Designing a minibinder against nuclear transport factor 2

The target is nuclear transport factor 2 from Aspergillaceae: MTDYQSIASTFVQHYYVTFDNSIARPGLASLYREESILVWENQQHKGAENIITALNRPEFKNVKTVITTADATPAPESGVLVAVTGRLCVDDNYDKPIVFASTFLLQLNPGQPGGYFIYSQTFRVIVDI

The starting binder is: MESMFFYIEFRGRGIAAFLVIVDGVVYVFLYNVRIEDKYVEDFKEKVKEYVPEYEDFEIIYIQ

The two are predicted to dock like this:
């Protein structure tokens, strides 16, 4: 039986450690494909190049994330749906953390058994509600 | 630098692994999972089945 929780934990922890490291962040591009879509605060970015550009812009040069929850369920076609909540701080402003929620739909890479890519992703900063 | 994510079948269990390739070396990141020392080389051979274009593997354990 597939261990969805270990998938979520491993994927999310490493994804955000890599995301926080601005030198390493471009290496996330290989997790995306031409058909991948990131929806960032209602802005759509399609394809690995556009997605990495959106993630690697100047306001995220100095970011630190802390994951609060990471959950996974099965998704159609042997996919994995991952749901994340956490906090991030920009520019060493640790007194003003921003709560965020994110989702990932992981799908199997064609021709790469057991390998996953990010089919779709959302990222939403949660402000005072 | 290049990232990949796999769910690897090894000795009857699935192991989630995040792979980072740097200069031809595959760093295999495992979170809250430990491979017994006597099986480490077997595990590296299993990982190579998933990414056969690479020859050099290092396992990194994260708590």
């Amino acid at each position: 039986m597939t261990d969805y929780q270990s998938i979520a934990s491993t994927f999310v922890q490493h994804y955000y450690v890599t995301f926080d490291n601005s030198i390493a962040r471009p290496g996330l591009a290989s997790l995306y494909r031409e058909e991948s879509i990131l929806v960032w605060e209602n802005q759509q970015h399609k394809g690995a190049e556009n997605i990495i550009t959106a993630l690697n812009r100047p306001e995220f040069k100095n970011v630190k994330t802390v994951i609060t929850t990471a959950d996974a369920t099965p998704a159609p076609e042997s996919g994995v749906l991952v749901a994340v909540t956490g906090r991030l701080c920009v520019d060493d402003n640790y007194d003003k953390p921003i709560v965020f929620a994110s989702t990932f739909l992981l799908q199997l890479n064609p021709g790469q058994p057991g390998g996953y890519f990010i089919y779709s992703q959302t990222f939403r900063v949660i402000v005072d509600i | 630098m290049e990232s990949m994510f796999f769910y690897i079948e090894f000795r009857g269990r699935g192991i989630a692994a995040f792979l980072v390739i740097v200069d031809g070396v595959v760093y295999v990141f495992l979170y809250n999972v430990r491979i017994e020392d006597k099986y480490v080389e077997d595990f590296k051979e299993k990982v190579k089945e998933y990414v056969p274009e690479y020859e050099d593997f290092e396992i990194i354990y994260i708590q």

All structures and changes in binding described here come from prediction, not from measurement.

Problem: The starting binder is the first baseline, the design to beat. How does it respond to M1R+E2M+Y7I+Y50K?

Solution: This variant comes out behind in the prediction. In the binder's first strand, isoleucine 7 keeps the backbone hydrogen bond to target G114 and packs on target I7 and Y116, but loses the tyrosine's contacts with target T2 and D3. Binder R1 leaves target A24, while K50, in the helix, trades packing on target G114 for a hydrogen bond to the P113 backbone. The shorter reach at position 7 may matter, though the other substitutions could share the blame.

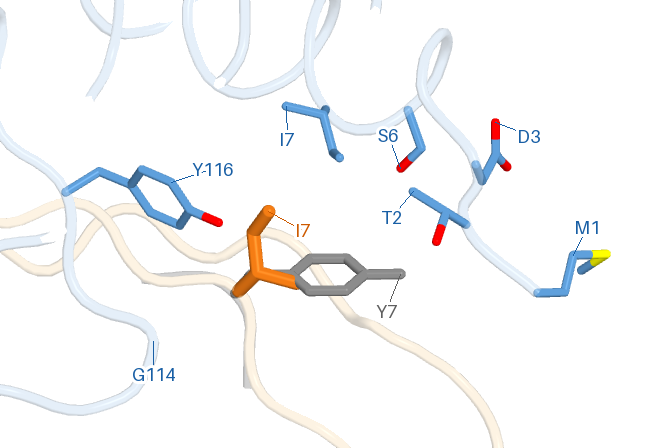
Y7I is shown near target T2, D3, I7 and G114, with the old side chain gray, the new one orange and target residues blue. These views use one predicted model apiece and draw its polar contacts as dashes; the text follows the consensus of the predictions, so the two can differ.

Problem: What does F29Y do in the binder's third strand?

Solution: It is predicted to stabilize the complex and becomes the baseline. Both rings pack against H14 on a target helix, and the added hydroxyl shows no new hydrogen bond to the target. A more polar ring may suit a place beside histidine, but the contacts do not explain the gain.

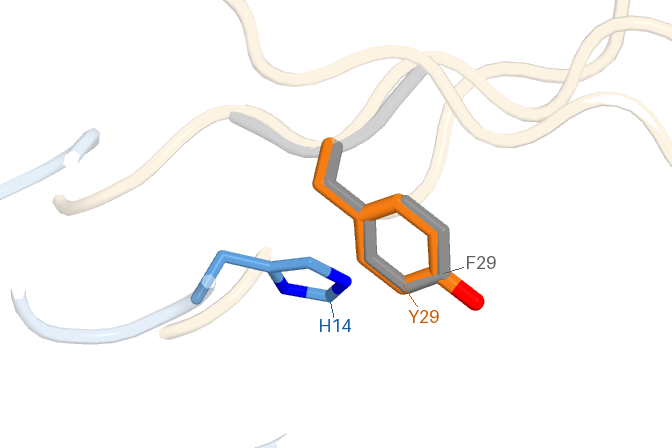
F29Y is shown beside target H14.

Problem: How does the baseline fare with S3I+M4G+A16P+F18W?

Solution: Binding is predicted to diminish sharply. Binder S3 hydrogen-bonds to target G27 and S30 and packs on L31, whereas isoleucine merely grazes S30. In the second strand, P16 adds contact with target S6, and W18 extends to target Y15 and hydrogen-bonds to the T10 backbone. Binder E2 also finds new partners, including target H14. These additions may not offset a loosened first strand, where glycine also adds flexibility, but no single cause is isolated.

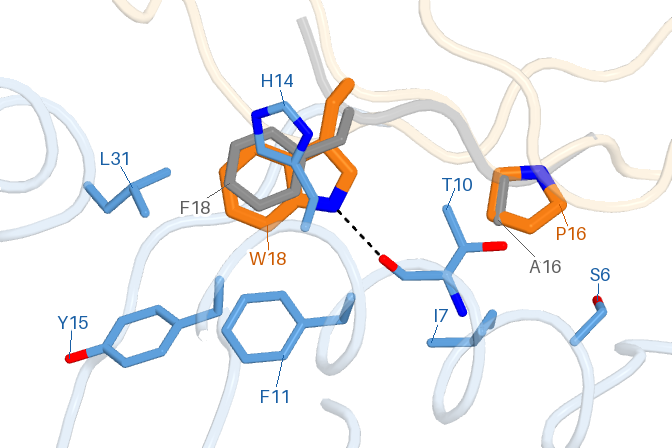
F18W and A16P are shown with target S6, I7, T10, F11, H14, Y15 and L31.

Problem: What follows from M4L+F6L+Y7L+Y50H?

Solution: The variant falls far behind in the prediction. Binder F6 lies against Q112, G114 and G115 in a target loop, and leucine retains only Q112. Binder L7 gives up target T2 and D3, and binder S3 loses its hydrogen bonds to target G27, although H50 forms hydrogen bonds with the loop. Flat rings can cover the exposed backbone of glycines, so removing the aromatics at 6 and 7 plausibly contributes.

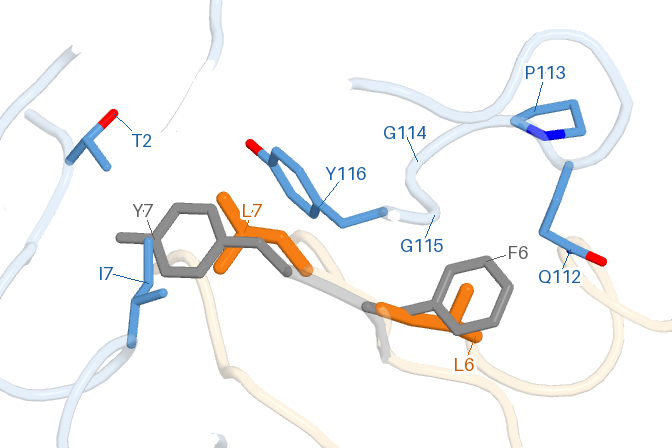
Y7L and F6L are shown near target T2, I7 and Q112 through Y116.

Problem: What happens with F5W, in the binder's first strand?

Solution: The substitution is predicted to destabilize the complex severely. Binder F5 nestles among target I7, T10, F11, L106 and Y116, and pairs with Y116 through a backbone hydrogen bond. With tryptophan, the binder has no reliable modelled placement. The likely reading is that this largely hydrophobic pocket fits a phenyl ring closely and cannot take the bigger indole.

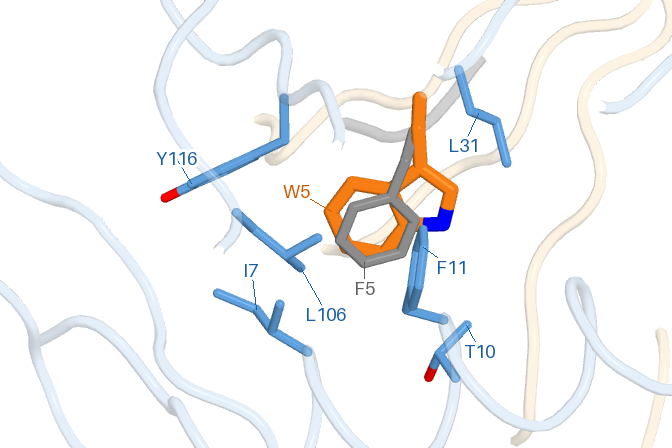
F5W is shown among target I7, T10, F11, L31, L106 and Y116.

Problem: What is the effect of A16Y, in the second strand?

Solution: A large drop in binding is predicted. Alanine sits against target I7 and T10, while tyrosine keeps only I7. Binder Y7 also loses target T2 and its hydrogen bond to D3, and binder S3 loses a hydrogen bond to target G27. A bulky ring this close to the target helix probably displaces the neighboring contacts.

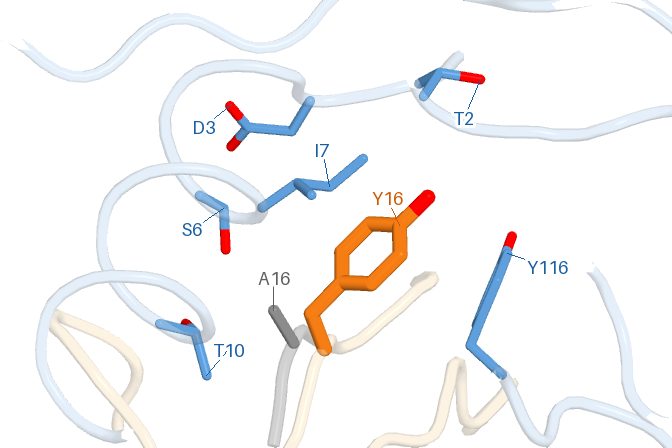
A16Y is shown near target T2, D3, S6, I7, T10 and Y116.

Problem: How does Y7E compare with the baseline?

Solution: It comes out far behind in the prediction. Glutamate preserves the backbone bond to target G114 and hydrogen-bonds to target T2, but loses the packing on target D3 and I7 and the hydrogen bond to the D3 backbone. A carboxylate seems a poor replacement for a ring covering nonpolar I7, and it may also be repelled by acidic D3.

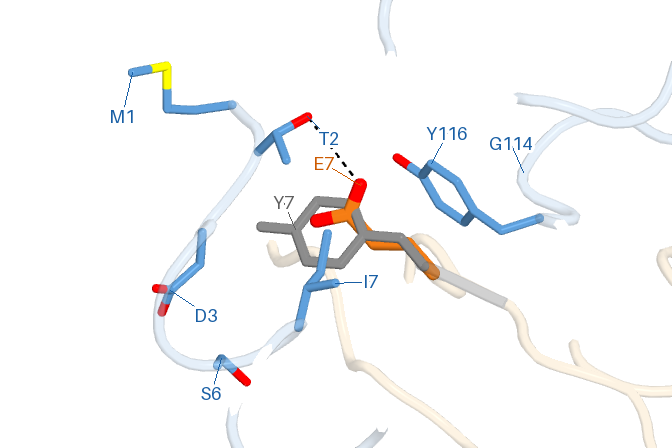
Y7E is shown with target T2, D3, I7 and G114.

Problem: What does M4L+F5R+A16L+F18V do to the complex?

Solution: It is predicted to destabilize it greatly. No dependable pose emerges, so the new contacts are unknown. Arginine replaces the binder's pocket-filling F5 with a charge, leucine adds bulk at 16, and valine removes the ring that meets target F11, H14 and L31. Any of these could be costly.

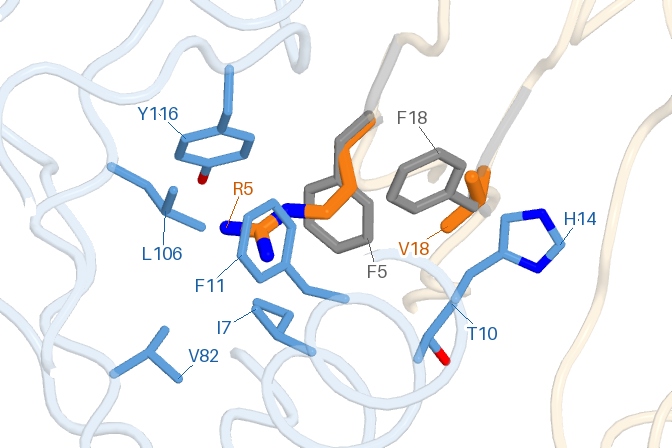
F5R and F18V, laid onto the earlier design's pose, are shown near target I7, T10, F11, H14, L106 and Y116.

Problem: How does the binder's third strand take Y31W?

Solution: Binding is predicted to diminish. Binder Y31 packs along target T10, Q13 and H14 and hydrogen-bonds to H14. Tryptophan lies on S9, T10 and Q13 instead, leaving the histidine altogether. Extra ring surface apparently does not make up for that lost contact.

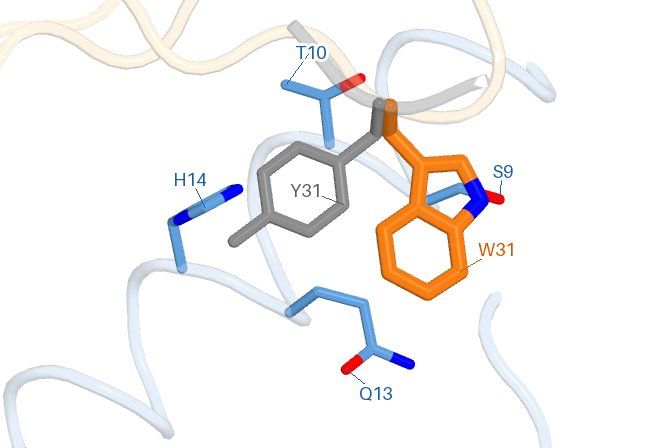
Y31W is shown with target S9, T10, Q13 and H14.

Problem: And what about Y31S?

Solution: Serine also comes out behind in the prediction. It touches target T10 and hydrogen-bonds to Q13, but no longer reaches H14, which picks up contact with binder I62. A hydroxyl alone seems insufficient, perhaps because the tyrosine ring both covers the helix and holds its hydroxyl out to the histidine.

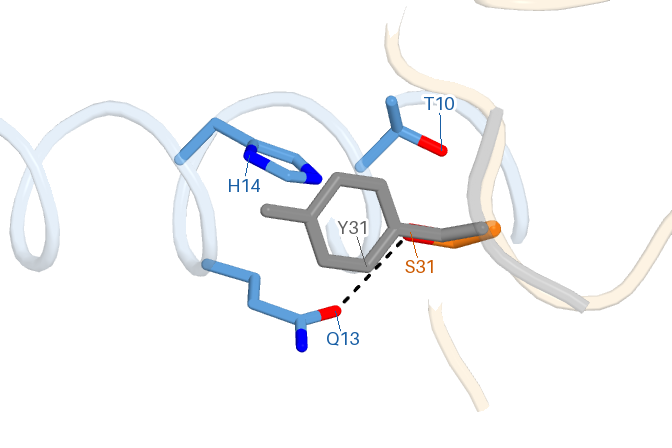
Y31S is shown beside target T10, Q13 and H14.

Problem: What comes of E2I+S3L+A16P+N32D?

Solution: The combination is predicted to boost binding, and it joins F29Y in the new baseline. Binder L3 gives up serine's hydrogen bonds to target G27 but packs on G27 and L31 and keeps the backbone bond to S30. Binder P16 adds target S6 to its contacts with I7 and T10, while binder I2 and D32 only brush target S30 and Q13, respectively. Nonpolar packing by leucine and compact proline may help, though neither is tested alone. A16P also appears in an earlier variant that falls far behind, so its company evidently matters.

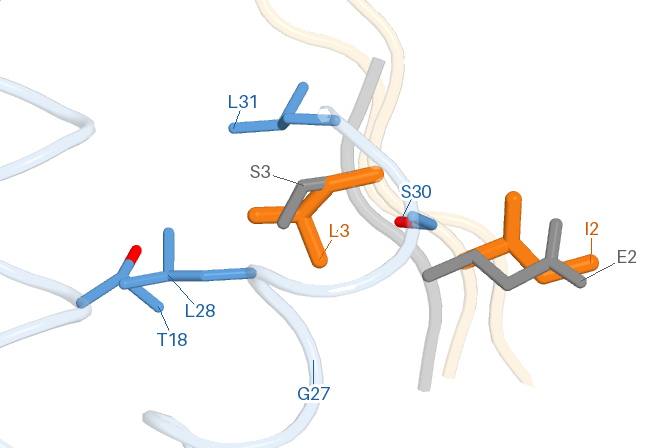
S3L and E2I are shown near target T18, G27, L28, S30 and L31.

Problem: Does R13K+V22E+E55K+I59V alter the picture?

Solution: Predicted binding is essentially unchanged, and the baseline stays. None of these binder positions, in the second and fourth strands and a loop, has a lasting contact with the target before or after substitution. That probably explains why even changes of charge make little difference.

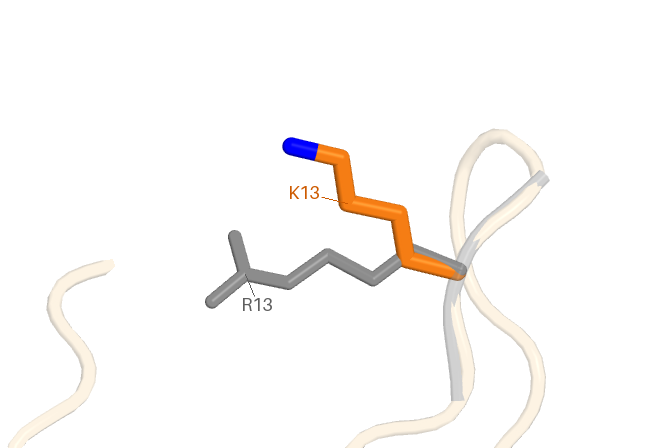
R13K is shown with no target residue close enough to be drawn.

Problem: What is the result of Y31G?

Solution: It is predicted to destabilize the complex. Without a side chain, binder position 31 hardly touches target T10 and loses Q13 and H14, although binder L3 gains contact with target L28. Tryptophan, serine and glycine all forfeit this position's contact with H14, which suggests that tyrosine's packing and hydrogen bond there are worth keeping.

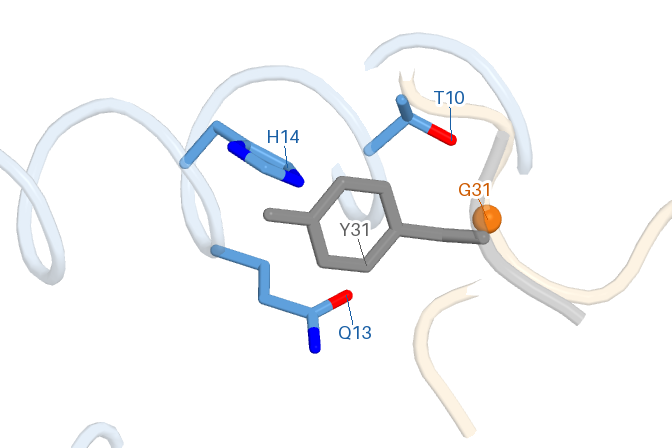
Y31G is shown with target T10, Q13 and H14.

Problem: How does F5Y+F6M+A17V+F18D fare?

Solution: This variant lands far behind in the prediction, and the binder adopts a different pose. Binder Y5 leaves the pocket for target S6, M6 loses the target loop, and V17 makes no stable contact. Binder D18 touches target T10 in place of F11, H14 and L31. Burying a hydroxyl and a carboxylate in nonpolar sites is probably unfavorable, but their effects cannot be separated from the rest.

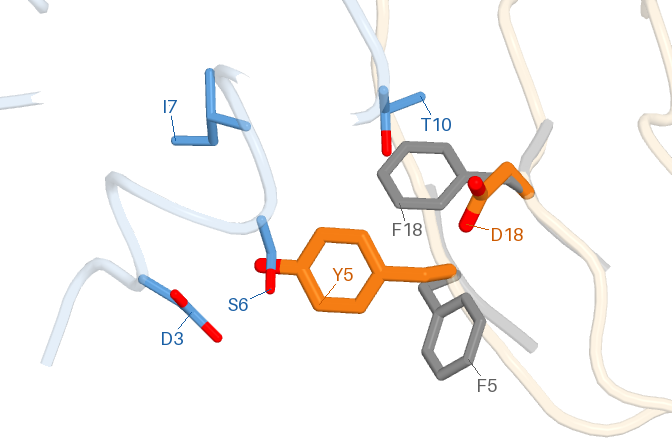
F5Y and F18D are shown near target D3, S6, I7 and T10, with the old binder laid onto the new pose.

Problem: What happens under I2E+F5V+P16F+Y31L?

Solution: The prediction is for greatly diminished binding. Binder V5 keeps its backbone bond and packing with target Y116 but loses the rest of the pocket. Binder F16 now reaches target F11 and Y116, as though partly filling the vacancy, while binder F18 loses F11. Binder L31 meets target S9 and T10 but misses Q13 and H14. A ring supplied from position 16 does not appear to rescue this combination.

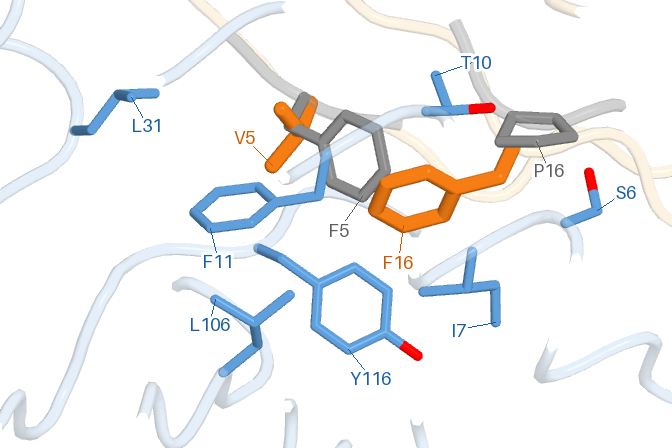
F5V and P16F are shown among target S6, I7, T10, F11, L31, L106 and Y116.

Problem: What does F18H do in the second strand?

Solution: It comes out behind in the prediction. Histidine still packs on target F11 and H14 and adds hydrogen bonds to the backbone of T10 and F11, but it loses target L31. Binder L3 also shifts from target G27 to H14. The site seems to value phenylalanine's nonpolar surface above new hydrogen bonds, which must repay the cost of stripping water from a polar ring.

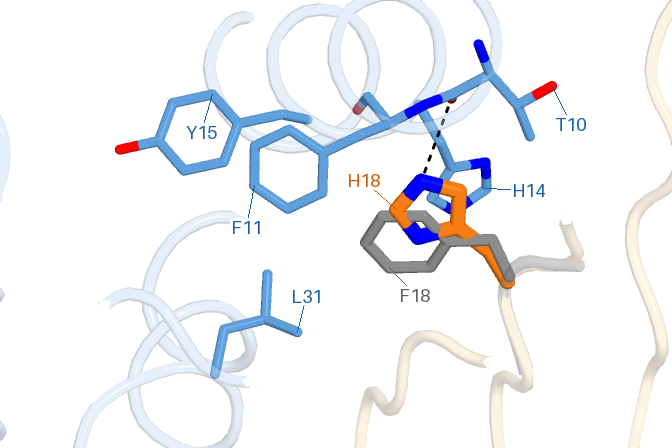
F18H is shown with target T10, F11, H14, Y15 and L31.

Problem: What does E55K do on its own?

Solution: It is predicted to leave binding about the same, so it is not carried forward. Neither glutamate nor lysine in this binder loop makes a persistent contact with the target, which fits the lack of response to reversing the charge.

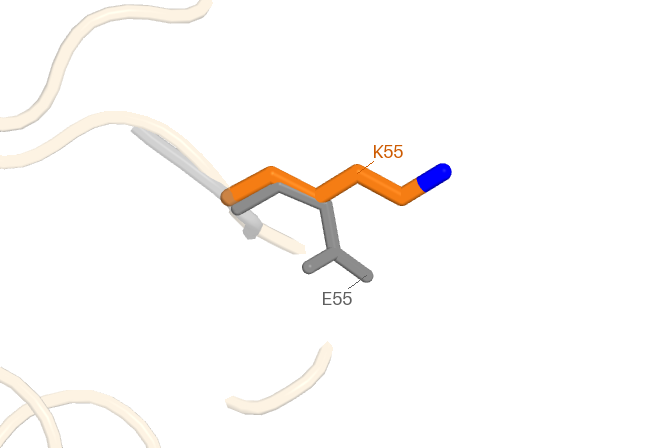
E55K is shown with no target residue near enough to be drawn.

The best design overall carries E2I+S3L+A16P+F29Y+N32D. It comes out ahead of the start in the prediction, with a confidently modelled interface, and its sequence is: MILMFFYIEFRGRGIPAFLVIVDGVVYVYLYDVRIEDKYVEDFKEKVKEYVPEYEDFEIIYIQ

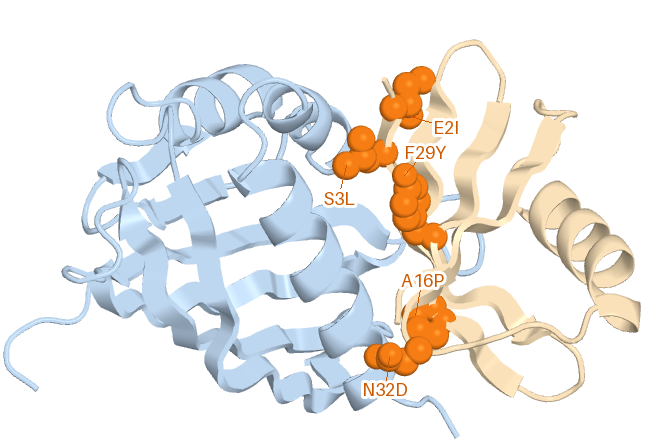
The whole final complex has the target in pale blue and the binder in pale orange, with side chains that differ from the start as orange spheres.

The predictions favor a binder that pairs its first strand with the backbone of target G114 and Y116 and lays aromatic rings against the neighboring helix. Binder position 5 is best served by phenylalanine, in the pocket formed by target I7, T10, F11, L106 and Y116. Phenylalanine also suits 18, against target F11, H14 and L31. Tyrosine is favored at 7, spanning target T2, D3 and I7, and at 29 and 31, beside target H14. Position 16 appears to need a compact residue such as proline or alanine. Leucine at 3, on target G27 and L31, and phenylalanine at 6, on the target's glycine-rich loop, belong to the best design, though neither is tested alone.

The predictions argue against tryptophan at 5, bulky rings at 16, glutamate at 7, a polar ring at 18 and replacements at 31 that abandon target H14. New hydrogen bonds are not expected to compensate for lost nonpolar packing at these sites, and the substitutions tried away from the interface offer no predicted gain.